Remodelling an antibody Fv against ClpS

The target was ClpS, the adapter protein that delivers substrates to the ATP-dependent Clp protease. The site was a largely helical surface that mixes acidic, basic and hydrophobic side chains. All structures and binding effects described here were computed, and none was measured.

Target sequence: MHAPSEIRLTFNQDRPQSNEDDGSGLAVQEAKPILQAPPMYKVVLFNDDYTPMDFVVEVLETFFSLNRELATKIMLTVHTEGRAVCGLFTRDIAETKAMQVNQYARESQHPLLCEIEKDG

Starting Fv: VH: QVQLVQSGAEVKETGESLNISCKVSGNTFTVGFISWVRQMPGNGLEWMGRIHPKVSIQNYRPSFQGHVTISADKSTSTAYLQWRSLKASDTAMYYCARIPRLPDYGKPSSGGFDIWGQGTMVTVSS VL: EIVMTQSPLTLPVTPGAPASISCRSSQSLEVDEDLNLLDWYLQKPGQSPQLLIYLASNRFSGVPDRFSGSGSGTDFTLKISRVEAEDVGVYYCMQNLDDYDFGQGTRLEIK

Structure prediction before any mutation:
């Protein structure tokens, strides 16, 4: 025998409200769900001495939908600065993009490394 | 020499499915992406999306996402444009076009559409 | 989406005369110094489009030198120094900074 389960939902992520009306009945309180913008994540490529530059451009064009000129610029930044941000996404999308890039690189026998970093 | 050869003209009814093809002949290594471009009767050109034919990663124009599916078969060097349910407004000429692979670092190259298929006319009647 | 606006929409030209087609983008197409992500295409009657000019000013392989492209930022021009009968068709500019958007086309006609 199972007791009925009760589902509880709590959404309160609002700024603090003053509820200083001590039962006077003039306070107006509205309980709304609080929707925050999801945290954003940078997807970052790292330089290595073995991955061909044209492969890095292909990765950027393919997985980040970049035009050739911007992809080339980002590839050059990886080469000269050691790393570059490829895009900014919600966590789920950033994780997926990093996984796809790393999987494609390994399937292509390149050590190219892609990781995510929280923005902010 | 690369050529893009498209499947033949189609006459369909509203609600039917359709799959049209774009076969790459010649040196497929020179292909970076295949794009699909729509031209409605008497109108201009409209990019629909592109695909990397080896890894099958697409980038769609948002207005076409969910309406069409772009896919590729690397074993046959063929890209596809697919509808699950055609509308009368899908009546158009459809082109595939190549975005070339970057040939060498440091050389200028087009990031646009340098080779086009012959087109596939799709007619959808109600 | 970047709105690409061409003018004129129809361009009647006497054979041998020059022609000029304007293309304006709703935002700058310039990346880095001097790189503008704009192409020009020609669609001759009954044919597929063909690339004429890339990166605003570079003639594609096999394109006659009577075709030239210029401009930067939001304003671009395609010029034909001496129009020939084979130049008849519809000319499109296209931005490739953020996906791809074509202009509405300019139909060049011999009058």
């Amino acid at each position: 025998m199972h007791a009925p389960s009760e589902i509880r939902l709590t959404f309160n992520q609002d700024r603090p409200q003053s509820n200083e009306d001590d039962g006077s009945g003039l306070a107006v309180q509205e309980a709304k769900p609080i929707l925050q913008a999801p945290p954003m994540y940078k997807v970052v490529l790292f330089n290595d001495d073995y991955t061909p530059m044209d492969f890095v451009v292909e990765v950027l064009e393919t997985f980040f939908s970049l035009n050739r000129e911007l992809a080339t610029k980002i590839m050059l930044t990886v080469h000269t600065e050691g790393r570059a941000v490829c895009g900014l996404f919600t966590r789920d999308i950033a994780e997926t993009k990093a996984m796809q890039v790393n999987q494609y690189a390994r399937e292509s026998q390149h050590p190219l490394l892609c990781e995510i970093e929280k923005d902010g | 020499q690369v050529q893009l050869v498209q499947s033949g003209a189609e006459v369909k009814e509203t609600g039917e499915s359709l799959n049209i093809s774009c076969k790459v002949s010649g040196n497929t290594f020179t292909v970076g992406f295949i794009s699909w471009v729509r031209q409605m009767p008497g109108n201009g050109l409209e990019w629909m999306g592109r695909i990397h034919p080896k890894v099958s990663i697409q980038n769609y124009r948002p207005s076409f996402q969910g309406h069409v599916t772009i896919s590729a078969d690397k074993s046959t060097s063929t890209a596809y444009l697919q509808w699950r349910s055609l509308k009368a407004s899908d009546t158009a000429m459809y082109y595939c076009a190549r975005i070339p692979r970057l040939p060498d670092y440091g050389k200028p190259s087009s990031g646009g559409f340098d080779i086009w298929g012959q087109g596939t006319m799709v007619t959808v009647s109600s | 989406e970047i709105v690409m606006t061409q003018s004129p929409l129809t361009l009647p030209v006497t054979p041998g005369a020059p022609a000029s087609i304007s293309c304006r983008s709703s935002q700058s197409l310039e990346v880095d110094e001097d790189l503008n992500l704009l192409d020009w295409y020609l669609q001759k009657p009954g044919q597929s489009p063909q690339l004429l000019i890339y990166l605003a000013s570079n003639r594609f392989s096999g394109v006659p030198d009577r075709f030239s492209g210029s401009g930067s930022g939001t304003d671009f021009t395609l010029k034909i120094s001496r129009v020939e009968a084979e130049d008849v068709g519809v000319y499109y500019c296209m931005q490739n900074l953020d996906d791809y958007d074509f202009g509405q086309g300019t139909r060049l006609e011999i009058k």

Residues are numbered sequentially along each chain, without an antibody numbering scheme. In the starting model, the heavy chain covered target Glu58, Glu61 and Thr62, with its third loop reaching toward Asp54 and Arg68, while the light chain lay against target Asn67, Glu69 and Lys73. Each round modified the best design to that point, the incumbent, and was judged against it.

The first round changed heavy-chain histidine 52 to tyrosine, heavy-chain isoleucine 57 to leucine and light-chain leucine 55 to phenylalanine, and greatly weakened predicted binding. His52 had hydrogen-bonded to target Glu58, Ile57 had rested on Thr62 and Phe63, and Leu55 had grazed Glu69. The variant could not be placed reliably on the target. A bulky tyrosine may have crowded the space beside Glu58, but no substitution was tested separately.

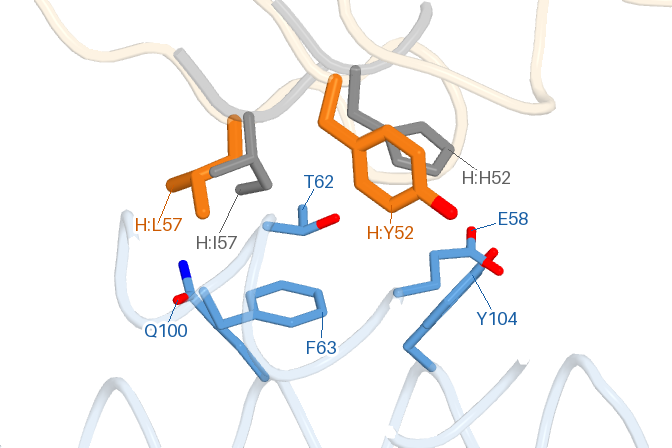
Heavy-chain histidine 52 to tyrosine and isoleucine 57 to leucine, overlaid on the earlier pose near target Glu58, Thr62 and Phe63, with old side chains gray, new ones orange and target residues blue. Each close-up shows one of several predicted models, with close polar atoms joined by dashes; the text follows the consensus of the predictions, so the two can differ.

In the second round, the predicted affinity conferred by heavy-chain lysine 54 to arginine roughly equalled the incumbent's. The lysine had only brushed target Tyr104, and the arginine found no lasting partner. The starting design stayed.

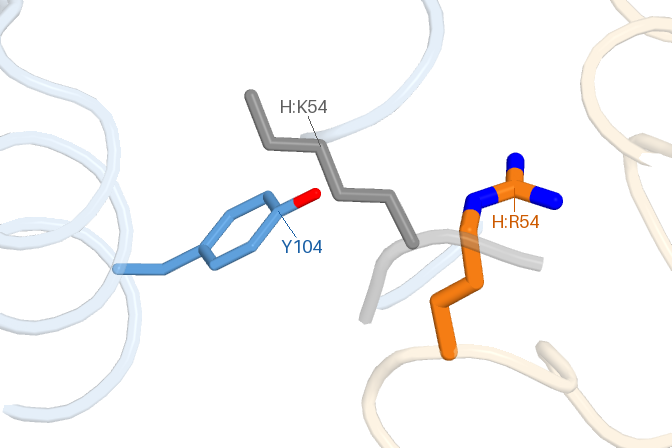
Heavy-chain lysine 54 to arginine beside target Tyr104.

With the third round's heavy-chain arginine 50 to valine, valine 55 to glutamate and arginine 101 to histidine, modelled affinity fell steeply. Arg50 had hydrogen-bonded to the backbone of target Glu61, Val55 had leaned on Tyr104, and Arg101 had formed a salt bridge with Glu58. No trustworthy complex emerged. Removing positive charge and adding negative charge near an acidic helix was a plausible cause, though the blame could not be divided.

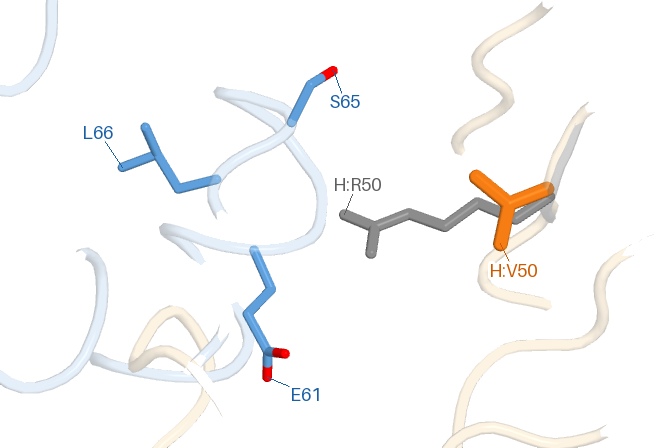
Heavy-chain arginine 50 to valine, overlaid on the earlier pose near target Glu61, Ser65 and Leu66.

Introduced alone in the fourth round, heavy-chain arginine 101 to threonine was a predicted improvement. The salt bridge to target Glu58 became a hydrogen bond, and the threonine also nestled against Asp54 and Phe55. The pose shifted: heavy-chain His52 gained a hydrogen bond to target Tyr104 and heavy-chain Ser109 one to Asp54, while some contacts with target Glu61, Ser65 and Arg68 were lost. A short polar side chain apparently let the loop sit closer, which was worth more than the charge pair. This became the incumbent.

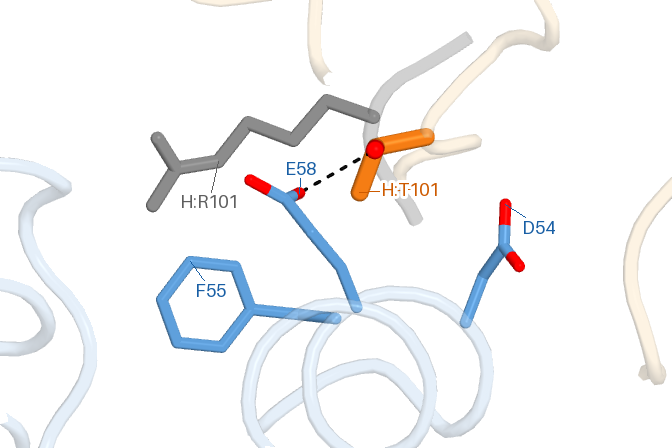
Heavy-chain arginine 101 to threonine near target Asp54, Phe55 and Glu58, with the old binder overlaid on the new pose.

When light-chain aspartate 99 to histidine was made in the fifth round, computed affinity dropped sharply. Neither residue held a steady contact with the target. Packing was lost elsewhere, including heavy-chain His52 on target Glu58 and light-chain Asp98 on target Asn67. That suggested an indirect effect, perhaps through loop shape, and the substitution was discarded.

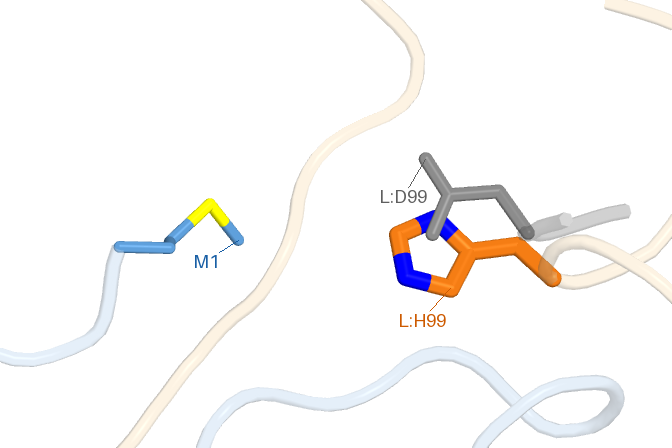
Light-chain aspartate 99 to histidine, shown with target Met1.

The sixth round's variant, heavy-chain phenylalanine 33 to threonine, was predicted to associate far less readily than the incumbent. The ring had lain across target Glu61 and Thr62, and without it the model found no dependable binding arrangement. Threonine was probably too small to supply the same broad surface against the helix.

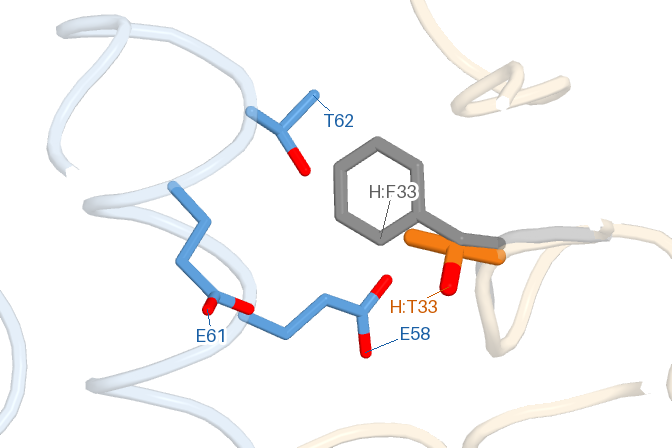
Heavy-chain phenylalanine 33 to threonine, overlaid on the earlier pose near target Glu58, Glu61 and Thr62.

The seventh round paired heavy-chain isoleucine 99 to glutamate with light-chain leucine 97 to alanine, and strengthened predicted binding. Ile99 had scarcely reached target Arg68, whereas the glutamate formed a salt bridge with it. Ala97 kept the backbone hydrogen bonds to target Arg68 and Glu69, and light-chain Leu37 took up packing against Glu69 as Leu97 gave it up. Heavy-chain Arg50 now sat near target Arg68, a repulsion the glutamate may have offset. Both substitutions were carried forward, their shares unresolved.

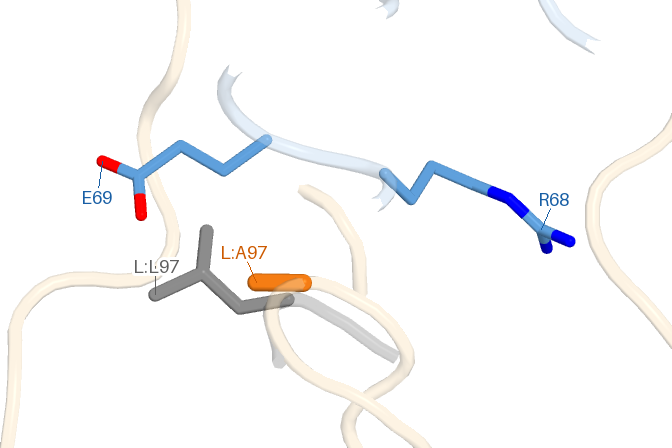
Light-chain leucine 97 to alanine beside target Arg68 and Glu69.

In the eighth round, the modelled affinity conferred by heavy-chain phenylalanine 33 to leucine, lysine 54 to isoleucine and glutamate 99 to aspartate trailed the incumbent's badly. Phe33 had covered target Glu58 and Glu61, Lys54 had lain along Tyr104, and Glu99 had paired with Arg68. The variant's placement was too uncertain to interpret. Losing the ring or shortening the acid's reach could each have mattered.

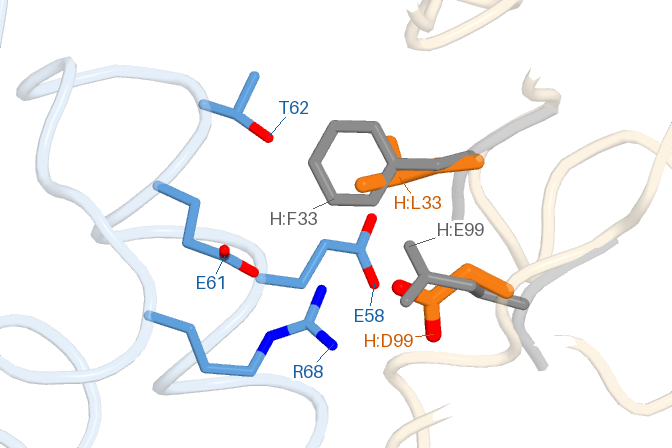
Heavy-chain phenylalanine 33 to leucine and glutamate 99 to aspartate, overlaid on the earlier pose near target Glu58, Glu61, Thr62 and Arg68.

With heavy-chain phenylalanine 33 to methionine and glycine 106 to glutamate in the ninth round, predicted affinity fell heavily. Again no credible complex formed. Flexible methionine may have been a poor stand-in for the flat ring on target Glu58 and Glu61. However, Gly106 had just skimmed target Met53, and a glutamate there could equally have strained the loop.

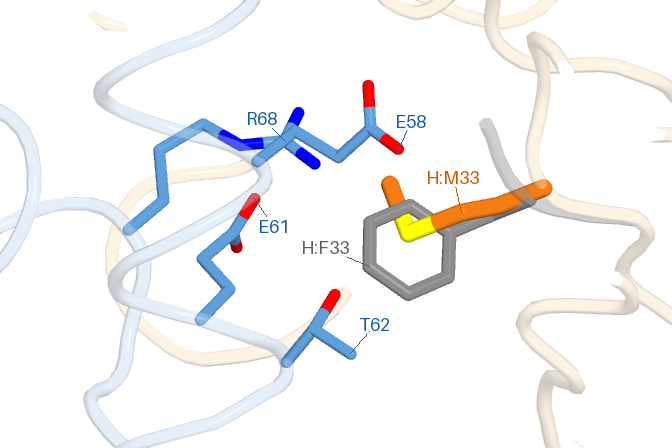
Heavy-chain phenylalanine 33 to methionine, overlaid on the earlier pose near target Glu58, Glu61, Thr62 and Arg68.

Introduced in the tenth round, light-chain aspartate 32 to leucine was a major setback for computed binding. Both side chains rested against target Leu76, where leucine might seem the natural partner, so the contacts did not explain the loss. The aspartate stayed.

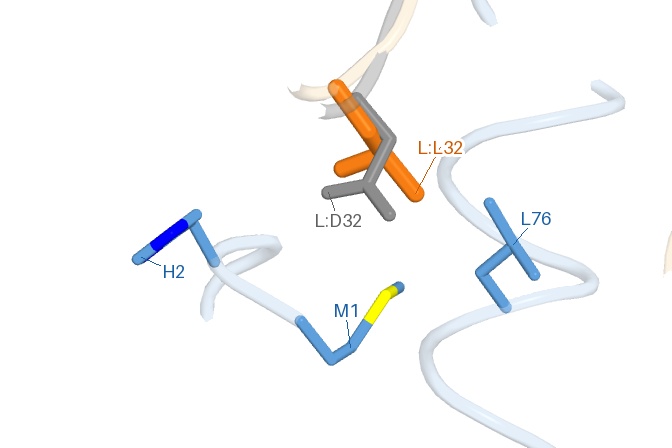
Light-chain aspartate 32 to leucine with target Met1, His2 and Leu76.

When the eleventh round combined heavy-chain lysine 54 to arginine with light-chain asparagine 96 to threonine, predicted affinity climbed. Arg54 kept the lysine's packing against target Tyr104 and added a hydrogen bond to it. Position 96 remained at the fringe of target Arg68, and heavy-chain Phe33 and Thr101 lost some packing. Arginine had been neutral in the second round, so either the shifted pose now favored it or the threonine contributed indirectly. The pair entered the incumbent.

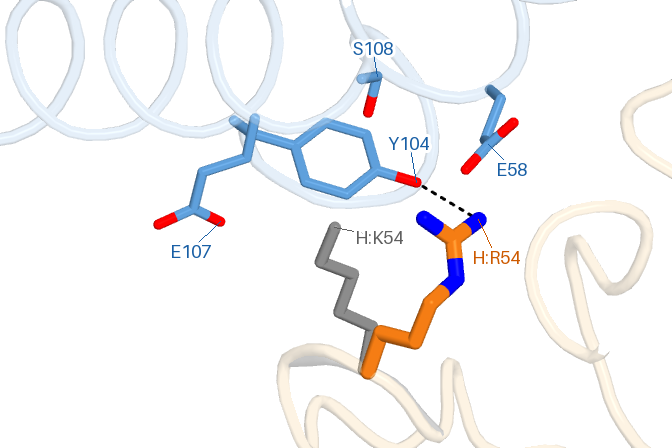
Heavy-chain lysine 54 to arginine among target Glu58, Tyr104, Glu107 and Ser108.

The twelfth round's variant, with light-chain threonine 96 to asparagine and alanine 97 to leucine, was expected to associate less readily. Restoring these starting residues preserved the backbone bonds to target Arg68 and Glu69 and returned leucine's packing on Glu69. But heavy-chain Glu99 came close to the like-charged target Glu61, and heavy-chain Ile57 left target Phe63. At least one of the smaller residues evidently helped seat the Fv, and both were retained.

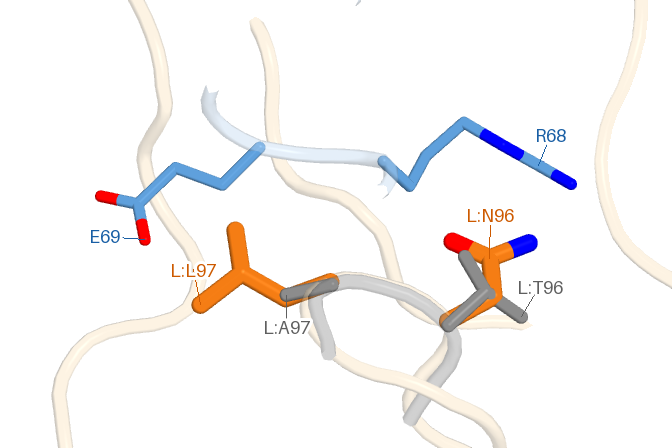
Light-chain alanine 97 to leucine and threonine 96 to asparagine near target Arg68 and Glu69.

The thirteenth round changed heavy-chain glycine 32 to proline, aspartate 104 to phenylalanine and tyrosine 105 to lysine, and left predicted binding about as it was. Pro32 settled against target Glu58, and Phe104 exchanged a repulsion from Asp54 for packing on Met53. Lys105 hydrogen-bonded to the backbone of target Asp48 and Thr51, where the tyrosine had merely grazed Pro52. Why these added contacts brought no gain was unclear, and the incumbent stood.

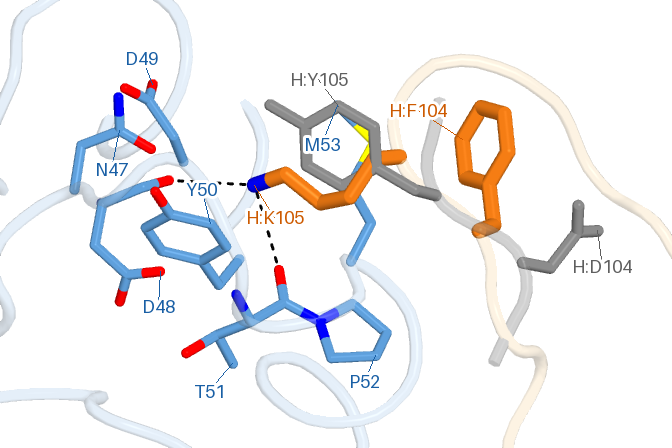
Heavy-chain tyrosine 105 to lysine and aspartate 104 to phenylalanine beside the target loop from Asn47 to Met53.

In the fourteenth round, the predicted affinity conferred by heavy-chain histidine 52 to asparagine, tyrosine 105 to lysine and serine 109 to glutamine exceeded the incumbent's. Asn52 gave up some packing but kept the hydrogen bonds to target Glu58 and Tyr104 and added one to Thr62, as suits a compact amide that both donates and accepts. Gln109 bonded through its backbone to target Asp54, which the serine had by then only brushed, while Lys105 stayed peripheral. Heavy-chain Arg54 also bonded to target Ser108, and heavy-chain Thr101 regained Asp54 and Phe55. All the substitutions were kept, and none could be credited alone.

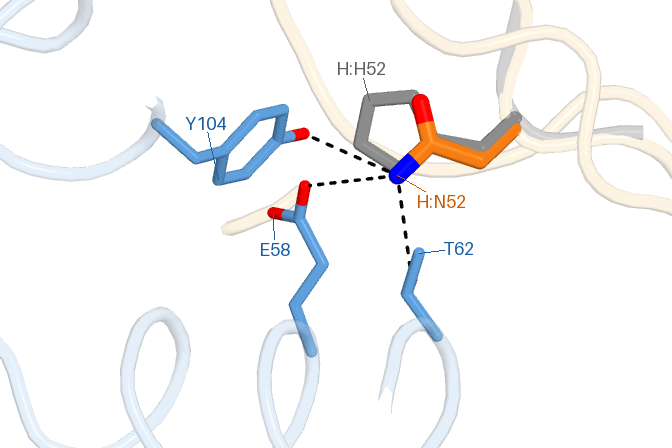
Heavy-chain histidine 52 to asparagine among target Glu58, Thr62 and Tyr104.

That design was the best overall, with a confidently modelled interface and predicted binding far stronger than the start's. It carried new heavy-chain residues Asn52, Arg54, Glu99, Thr101, Lys105 and Gln109, and new light-chain residues Thr96 and Ala97.

Final Fv: VH: QVQLVQSGAEVKETGESLNISCKVSGNTFTVGFISWVRQMPGNGLEWMGRINPRVSIQNYRPSFQGHVTISADKSTSTAYLQWRSLKASDTAMYYCAREPTLPDKGKPQSGGFDIWGQGTMVTVSS VL: EIVMTQSPLTLPVTPGAPASISCRSSQSLEVDEDLNLLDWYLQKPGQSPQLLIYLASNRFSGVPDRFSGSGSGTDFTLKISRVEAEDVGVYYCMQTADDYDFGQGTRLEIK

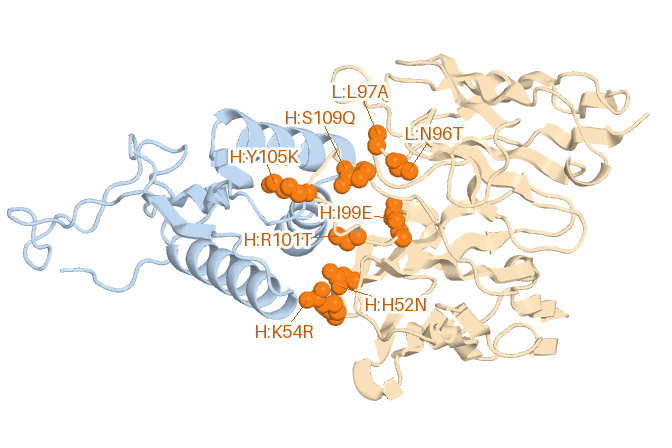
The final complex, with the target pale blue, the Fv pale orange and side chains that differ from the start as orange spheres.

The predictions favored an aromatic ring at heavy-chain 33 against target Glu58, with compact hydrogen-bonding side chains at heavy-chain 52 and 101 engaging that same glutamate. Of these, only the ring and Thr101 were supported by single substitutions. The best design also set heavy-chain Glu99 against target Arg68, heavy-chain Arg54 along target Tyr104 and Ser108, and the hydrophobic heavy-chain Val55 and Ile57 over target Phe63. It gripped the backbone of target Arg68 and Glu69 through light-chain 97, where alanine sufficed. The predictions argued against replacing heavy-chain Phe33 or light-chain Asp32 and Asp99, and against assuming that an extra contact or a salt bridge must improve the fit.